# Designing a minibinder for a peptidase inhibitor family I36 protein

This site asks a binder to satisfy several kinds of chemistry at once: exposed loop backbone, aliphatic and aromatic side chains, and negatively charged glutamates. It belongs to a peptidase inhibitor family I36 protein from Microbacteriaceae, and the binder has 69 residues. All structures here are modeled, so read every effect on binding as a prediction, not a measurement.

Target: MTITRRITALTAIAVGALSLFPISTAQAAEPTPSCWYNVDNDTMGCFDASLDPHEQIERATGTQLVAVPTGAQSRSAATAAASAATYLLATGWDATGRTGASVSYFTTNPAICTGLIHSFPNLGTWSNRFESFEAYNGCEGYLFDGVNYGGTEFGPLTVSNNLGTFSNRAESMSIEG

Starting binder: MIELKISEKEQEEIAPLYKKFLREKYPEIQGYTARFLPKNDGTLVVKFAKGFEEKYEKIFLEFLEELEK

Predicted structure:
Amino acid sequence: MTITRRITALTAIAVGALSLFPISTAQAAEPTPSCWYNVDNDTMGCFDASLDPHEQIERATGTQLVAVPTGAQSRSAATAAASAATYLLATGWDATGRTGASVSYFTTNPAICTGLIHSFPNLGTWSNRFESFEAYNGCEGYLFDGVNYGGTEFGPLTVSNNLGTFSNRAESMSIEG
Amino acid sequence: MIELKISEKEQEEIAPLYKKFLREKYPEIQGYTARFLPKNDGTLVVKFAKGFEEKYEKIFLEFLEELEK
Repeated sequence: MTITRRITALTAIAVGALSLFPISTAQAAEPTPSCWYNVDNDTMGCFDASLDPHEQIERATGTQLVAVPTGAQSRSAATAAASAATYLLATGWDATGRTGASVSYFTTNPAICTGLIHSFPNLGTWSNRFESFEAYNGCEGYLFDGVNYGGTEFGPLTVSNNLGTFSNRAESMSIEG
Repeated sequence: MIELKISEKEQEEIAPLYKKFLREKYPEIQGYTARFLPKNDGTLVVKFAKGFEEKYEKIFLEFLEELEK
């Protein structure tokens, strides 16, 4: 499943001597949203990319989000977890530097990634969009440039500000311990 | 890990059948235990969650036995 192209349909405004005016003024098209993904039931919720994904997850779940970067766990970053908590697994961003529109994968399972593989055979609308990545709570990511874990495997990933030659190539993913 | 030489149709069906098996027989495992990796030569490689390979391989073999019943 390829990413839906966002082309503004209403740009018949300027027909000059040569109708090659760019559609760059098509900012009337809705900006690319950010999303959360609940791996417990495979549901997704999307929201304006200017909003904080962590707050949106807490709003959707009614619980505190535990989001300790995997790379930071060795520094006693253990938080005082609530009795009912939500755990971030990974975030992929549509731009470098962990910026811009993103999708954040979470679970309420306290095992998080211990003894579990969270599998995404098709990244859907997020296919071919990740340019940076971060894993949390002891998880690591693996990206694949084909659906169903086909093609070139890239990982393990705990954090990357720039996926480099793998930028915009991921079509499937696993998140594991 | 386990390597299976099965048809493309069977490869598409095995992961959902295994998930259903786990929910019925091992409901305490709330998630996926394995990654199903198709290869160009027609094999399906089943890799299990790190640190749980022996346990999950035995469970997967139980699933295969029931599937062939």

Each step makes swaps in the parent, the best design so far. Residues numbered above 100 are the target's; all others are the binder's.

## Step 1: Ala49Leu and Phe52Leu

Both are loop residues: Ala49 packs against target Gly115 and Ile117, and Phe52 against Thr114 and Gly115. The pair is predicted to reduce affinity. No reliable complex emerges. Glycine leaves its backbone exposed, which may suit a methyl group and a flat ring better than branched leucines.

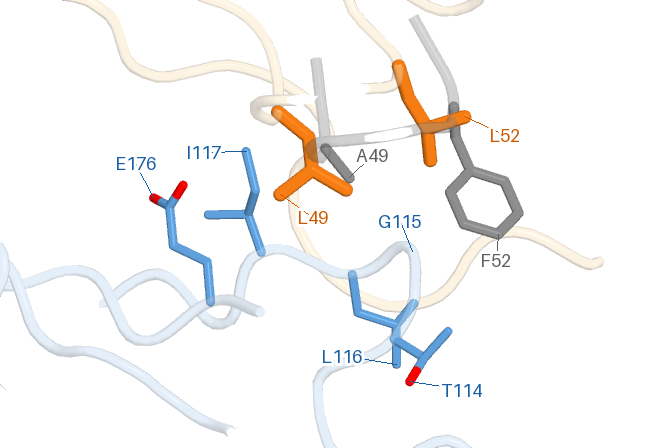
Ala49Leu and Phe52Leu near Thr114, Gly115 and Ile117, with old side chains gray, new ones orange and target residues blue. Only one of the repeated predictions is pictured each time, with dashes for its possible hydrogen bonds; only those that persist from model to model count as bonds in the text.

## Step 2: Arg35Phe and Phe36Asp

On strand 2, Arg35 lies against Ile117 and Ser174 and forms salt bridges with Glu153 and Glu176; Phe36 grazes Asn148 and Tyr149. Our model suggests that these swaps hinder recognition. The binding arrangement becomes uncertain, plausibly because a positive charge is removed and a negative one added near two glutamates.

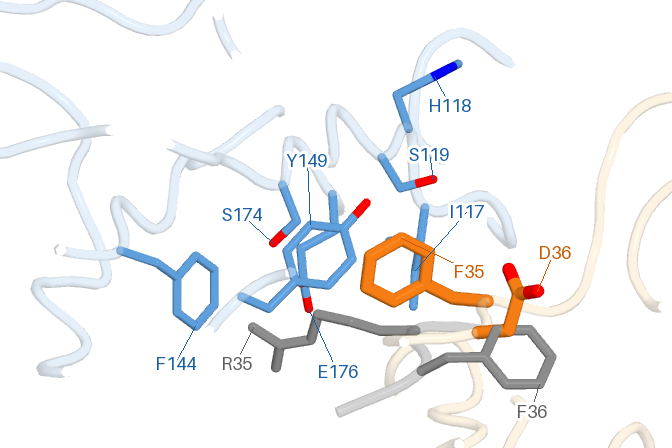
Arg35Phe and Phe36Asp with target Ile117, Tyr149, Ser174 and Glu176.

## Step 3: Tyr32Ala and Arg35Lys

Loop residue Tyr32 makes a backbone-to-backbone hydrogen bond with Ile117 and rests on Ser119, while Arg35 pairs with both glutamates. Bearing these swaps, the binder is predicted to bind far more strongly, and becomes the parent. Ala32 keeps the backbone bond, and Lys35 keeps both salt bridges and the Ile117 contact. Both serine contacts disappear. Less bulk may ease the fit, though neither swap is tested alone.

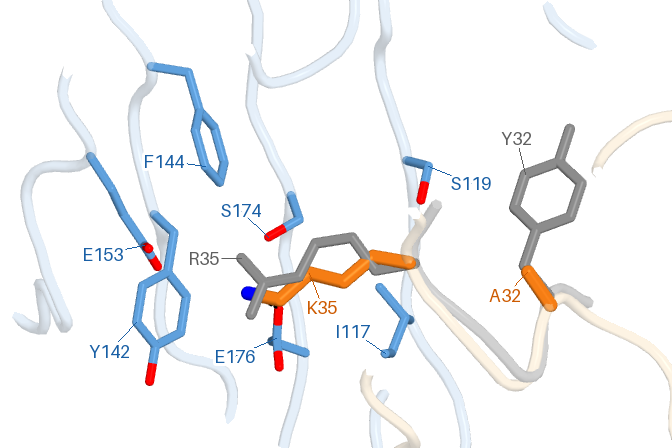
Tyr32Ala and Arg35Lys with target Ile117, Ser119, Glu153 and Glu176.

## Step 4: Gln30Thr and Gly31Phe

In the same loop, Gln30 hydrogen-bonds to Asn109 through backbone, and Gly31 brushes Leu116. We classify this mutant as affinity-reducing in the model. Thr30 loses the bond, and Phe31 finds no lasting partner. The binder shifts, breaking the Lys35–Glu153 bridge and the Ala49–Ile117 and Tyr56–Gly115 packing. The loop may need glycine's flexibility.

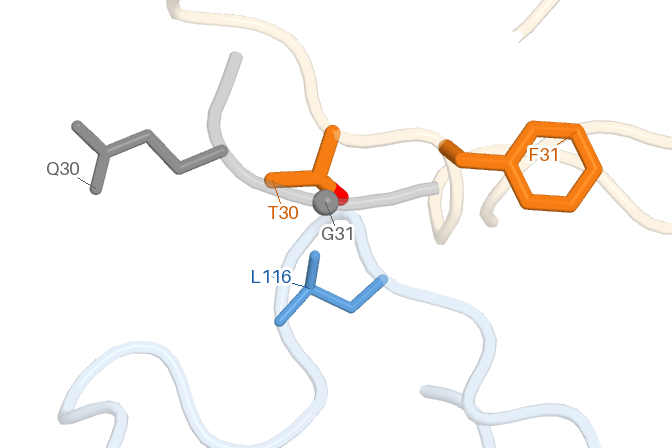
Gln30Thr and Gly31Phe beside target Leu116, with the old binder laid onto the new pose.

## Step 5: Ala34Ile and Leu37Arg

Along strand 2, Ala34 skims Ile117 and Ser119, and Leu37 packs against Phe144 and Tyr149. The model suggests poorer recognition. Ile34 still only skims. Arg37 keeps the packing, hydrogen-bonds to the backbone of Tyr149 and Gly151, and pairs with Glu153, but Lys35 loses that glutamate. The two cations may compete, so added contacts need not be a net gain.

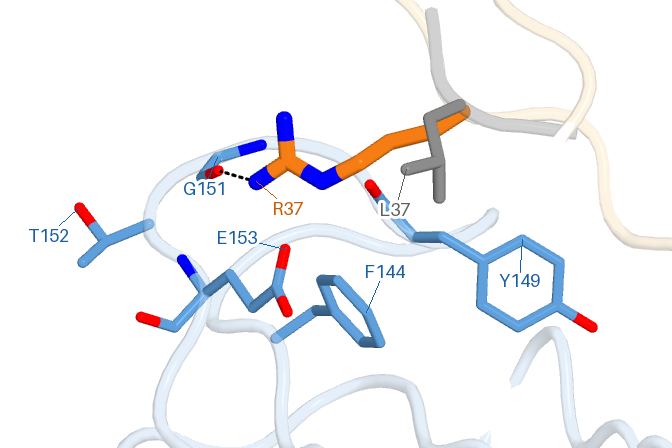
Leu37Arg with target Phe144, Tyr149, Gly151 and Glu153.

## Step 6: Lys47Val and Phe48Asn

These strand 3 residues each touch Ile117 only lightly. With both replaced, the binder is expected to bind far less strongly. It cannot be placed reliably. Such light contacts do not explain this; perhaps Phe48 supports the binder's own fold.

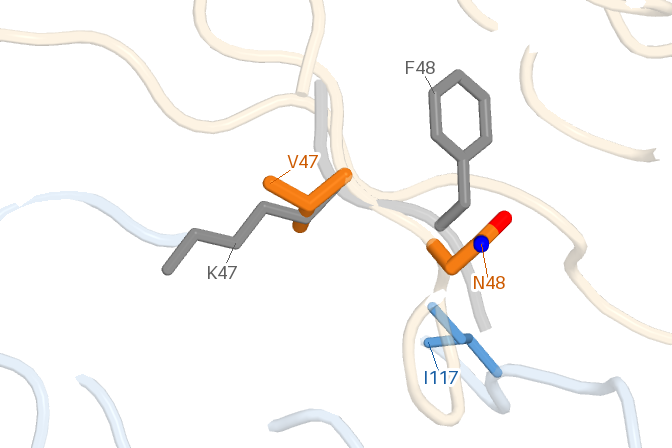
Lys47Val and Phe48Asn near target Ile117, with the variant laid onto the parent's pose.

## Step 7: Gly31Phe, Ala32Trp and Pro38Val

Gly31 brushes Leu116, Ala32 holds the backbone bond to Ile117, and Pro38 on strand 2 grazes Asn148, Tyr149 and Gly150. The predicted class is strongly affinity-reducing. No dependable complex forms. Two adjacent rings may crowd the loop, although losing the proline could also contribute.

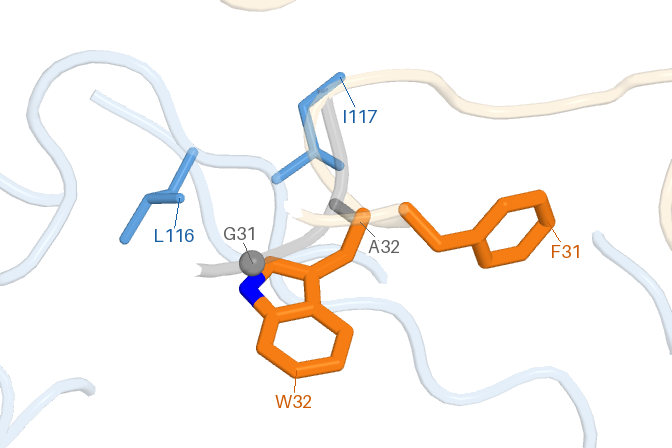
Gly31Phe and Ala32Trp beside target Leu116 and Ile117.

## Step 8: Pro38Arg, Lys50Arg and Phe52Trp

Pro38 sits lightly against the Tyr149 loop, loop residue Lys50 just reaches Gly177, and Phe52 covers Thr114 and Gly115. Our model suggests that the trio greatly hinders recognition. Arg38 only grazes Asn148, and Trp52 keeps the packing. Arg50 gains a salt bridge to Glu140 and hydrogen bonds to Tyr142 and the Gly177 backbone. However, the binder moves and Lys35 loses Glu153, which may outweigh those gains.

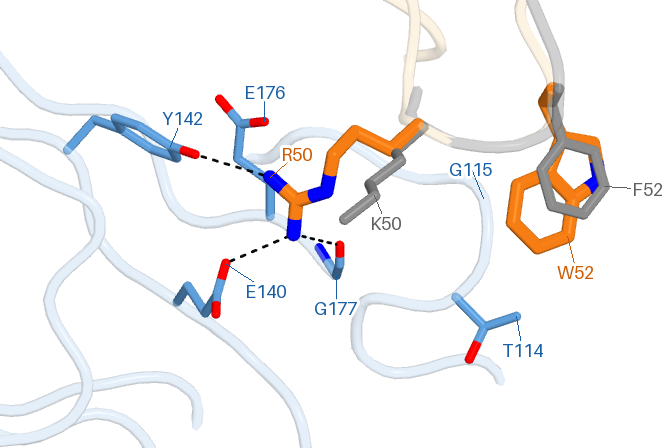
Lys50Arg and Phe52Trp with target Thr114, Gly115, Glu140, Tyr142 and Gly177, with the old binder laid onto the new pose.

## Step 9: Phe52Leu and Tyr56Arg

Phe52 and helix 2 residue Tyr56 both lie against Gly115, and Tyr56 also hydrogen-bonds to its backbone. Carrying these swaps, the binder is predicted to bind much more weakly. Its position is unresolved, probably because the glycine loses both aromatic partners together.

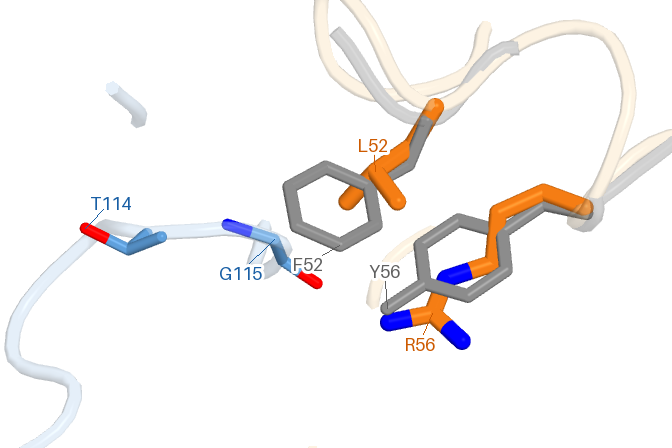
Phe52Leu and Tyr56Arg near target Thr114 and Gly115, with the variant laid onto the parent's pose.

## Step 10: Gln30Asp, Ala32Asn and Phe36Tyr

Gln30 and Ala32 make backbone bonds with Asn109 and Ile117, while Phe36 grazes Asn148 and Tyr149. This mutant is computed to be affinity-enhancing and becomes the parent. All three positions keep the same contacts, so these do not explain the gain. A change in the loop's preferred shape is one possibility.

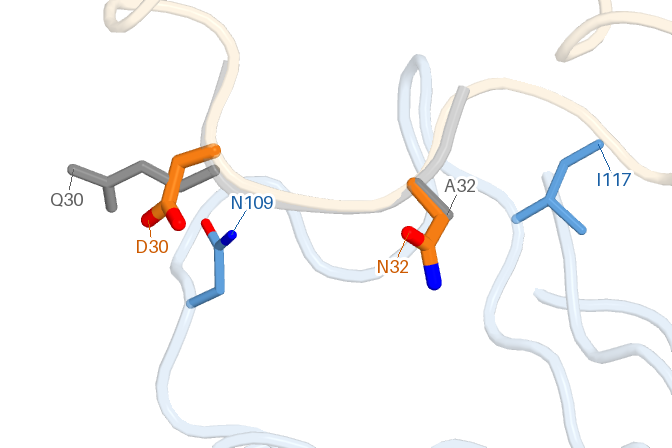
Gln30Asp and Ala32Asn with target Asn109 and Ile117.

## Step 11: Asp30Gln and Tyr36Phe

Asp30 bonds to Asn109, and Tyr36 skims Asn148 and Tyr149. The model suggests that reverting both leaves recognition about the same, so the parent stays. Their contacts persist, though the binder shifts. This variant differs from the step 3 design only by Asn32, which points to that residue as the main source of step 10's gain.

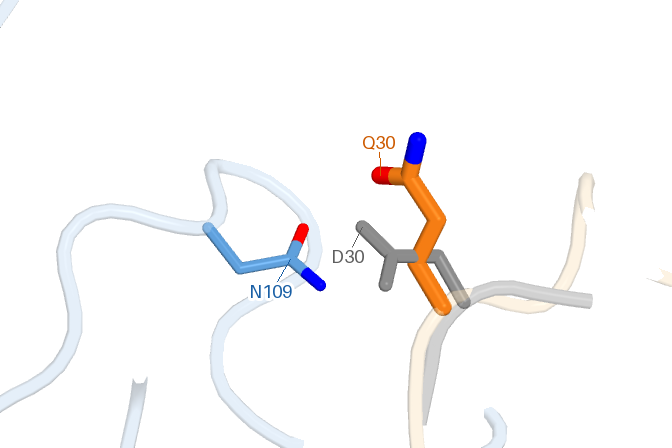
Asp30Gln beside target Asn109.

## Step 12: Asn32Met and Tyr36Phe

Asn32 holds the backbone bond to Ile117, and Tyr36 meets the Tyr149 loop only lightly. Bearing these swaps, the binder is predicted to bind more strongly, and becomes the parent. The contacts are unchanged and offer no explanation. Since Tyr36Phe was part of a neutral pair in step 11, the flexible, unbranched methionine is the likelier contributor.

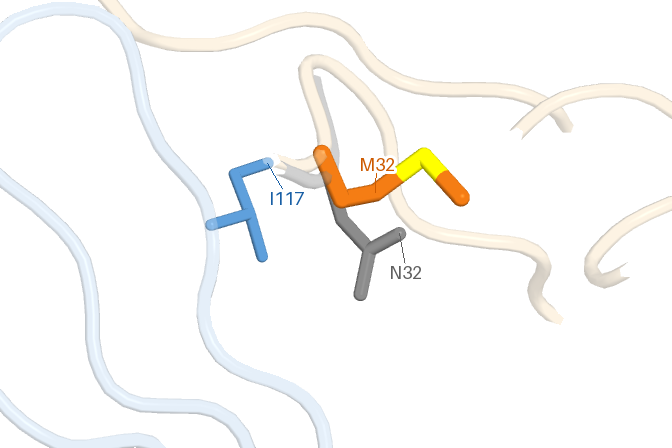
Asn32Met beside target Ile117.

## Step 13: Asp30Leu and Phe52Tyr

Asp30 bonds to Asn109, and Phe52 rests on Thr114 and Gly115. The prediction classes this pair as affinity-reducing. Both interactions survive, leaving the cause unclear. An exposed leucine or a poorly accommodated hydroxyl could be responsible.

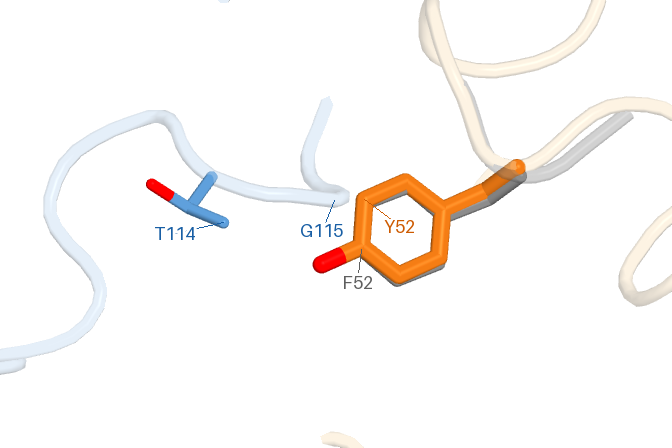
Phe52Tyr against target Thr114 and Gly115.

## Step 14: Pro38Ala and Lys50Ala

In this parent Pro38 packs against Tyr149, while Lys50 just reaches Gly177. Our model suggests that the alanines hinder recognition. Ala50 keeps its light touch, but Ala38 has no lasting contact. Proline stacks well on aromatic rings and stiffens the backbone, so its loss is a plausible cause.

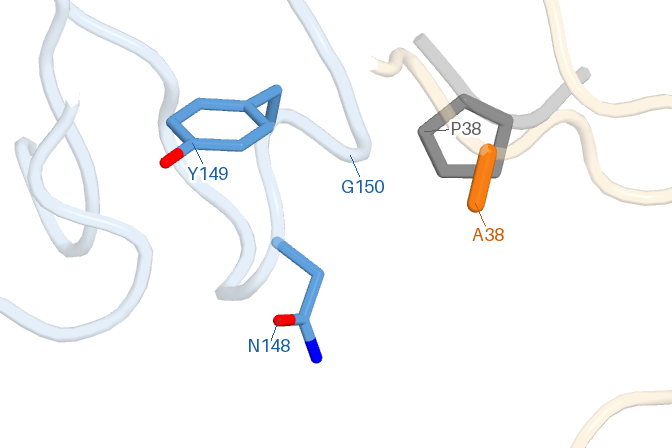
Pro38Ala near target Asn148, Tyr149 and Gly150.

## Step 15: Asp30Asn, Val45Thr and Phe52Asn

Asp30 bonds to Asn109, Val45 on strand 3 has no regular target partner, and Phe52 covers Thr114 and Gly115. With these swaps, the binder is expected to bind far less strongly. Asn30 keeps the bond, Thr45 stays uninvolved, and Lys50 gains a bridge to Glu140. Asn52 only brushes Gly115, making lost ring packing the likeliest cost.

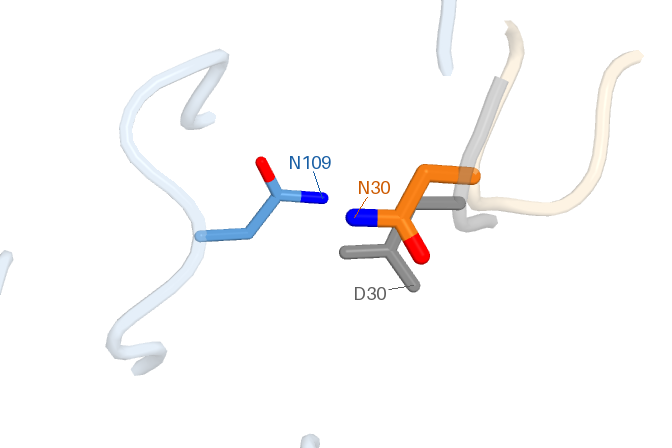
Asp30Asn beside target Asn109.

## Step 16: Gly31Pro and Thr33Tyr

These loop residues flank Met32: Gly31 grazes Leu116, and Thr33 grazes Gly115 and Ile117. The computed class is strongly affinity-reducing. The model finds no trustworthy arrangement. Proline's rigidity or tyrosine's bulk may distort the backbone that pairs with Ile117.

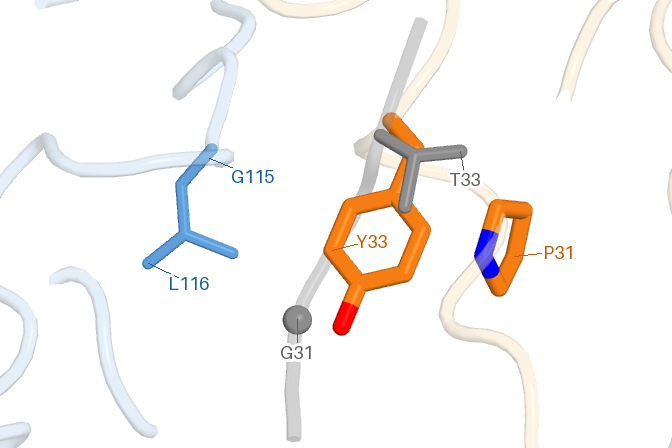
Gly31Pro and Thr33Tyr near target Gly115 and Leu116.

## Step 17: Met32Phe, Ala34Pro and Lys35Arg

Met32 bonds to the Ile117 backbone, Ala34 skims Ile117 and Ser119, and Lys35 lies against Ile117 and Glu176 while bridging both glutamates. Our model suggests greatly hindered recognition. The complex is again poorly defined. Proline lacks a backbone NH and may disrupt strand 2, though the other swaps also restore bulk like that removed in step 3.

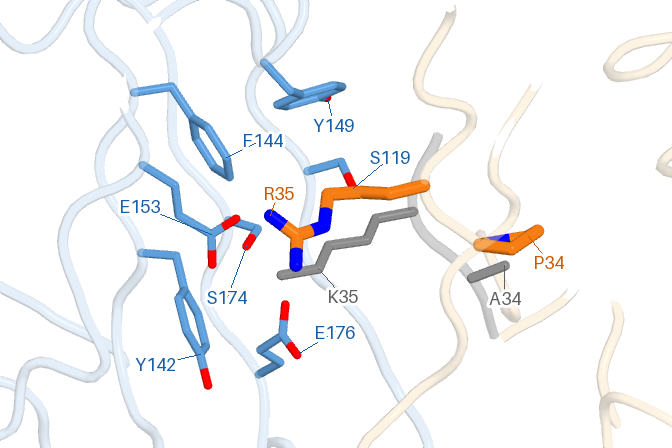
Ala34Pro and Lys35Arg with target Ser119, Glu153 and Glu176.

## What this target wants from a binder

The best design comes from step 12 and carries Gln30Asp, Tyr32Met and Arg35Lys. Its interface is modeled confidently, and it is predicted to bind far better than the start.

Final binder: MIELKISEKEQEEIAPLYKKFLREKYPEIDGMTAKFLPKNDGTLVVKFAKGFEEKYEKIFLEFLEELEK

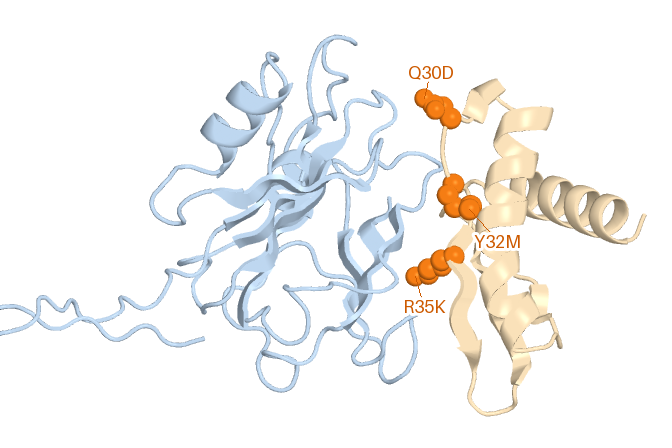
The final complex, with the target pale blue, the binder pale orange and side chains that differ from the start as orange spheres.

The predictions favor a loop that keeps its backbone bonds, from position 30 to Asn109 and from position 32 to Ile117. Asp and Gln both appear to serve at 30. Met fares best at 32, where aromatic residues appear only in poorer designs, and Gly is favored at 31.

On strand 2, they favor a positive charge at 35, lysine in the best designs, reaching both Glu153 and Glu176. Nonpolar Leu37 packs against Phe144 and Tyr149, and Pro38 against Tyr149. Around Gly115, they favor small Ala49, the ring of Phe52, and Tyr56 with its hydrogen bond to the target backbone.

The models argue against crowding the loop at 31–33, putting proline at 31 or 34, replacing Phe48 or Phe52, and gaining polar contacts at the expense of the Lys35–Glu153 bridge. Because the swaps come in groups, these preferences for single positions remain inferences.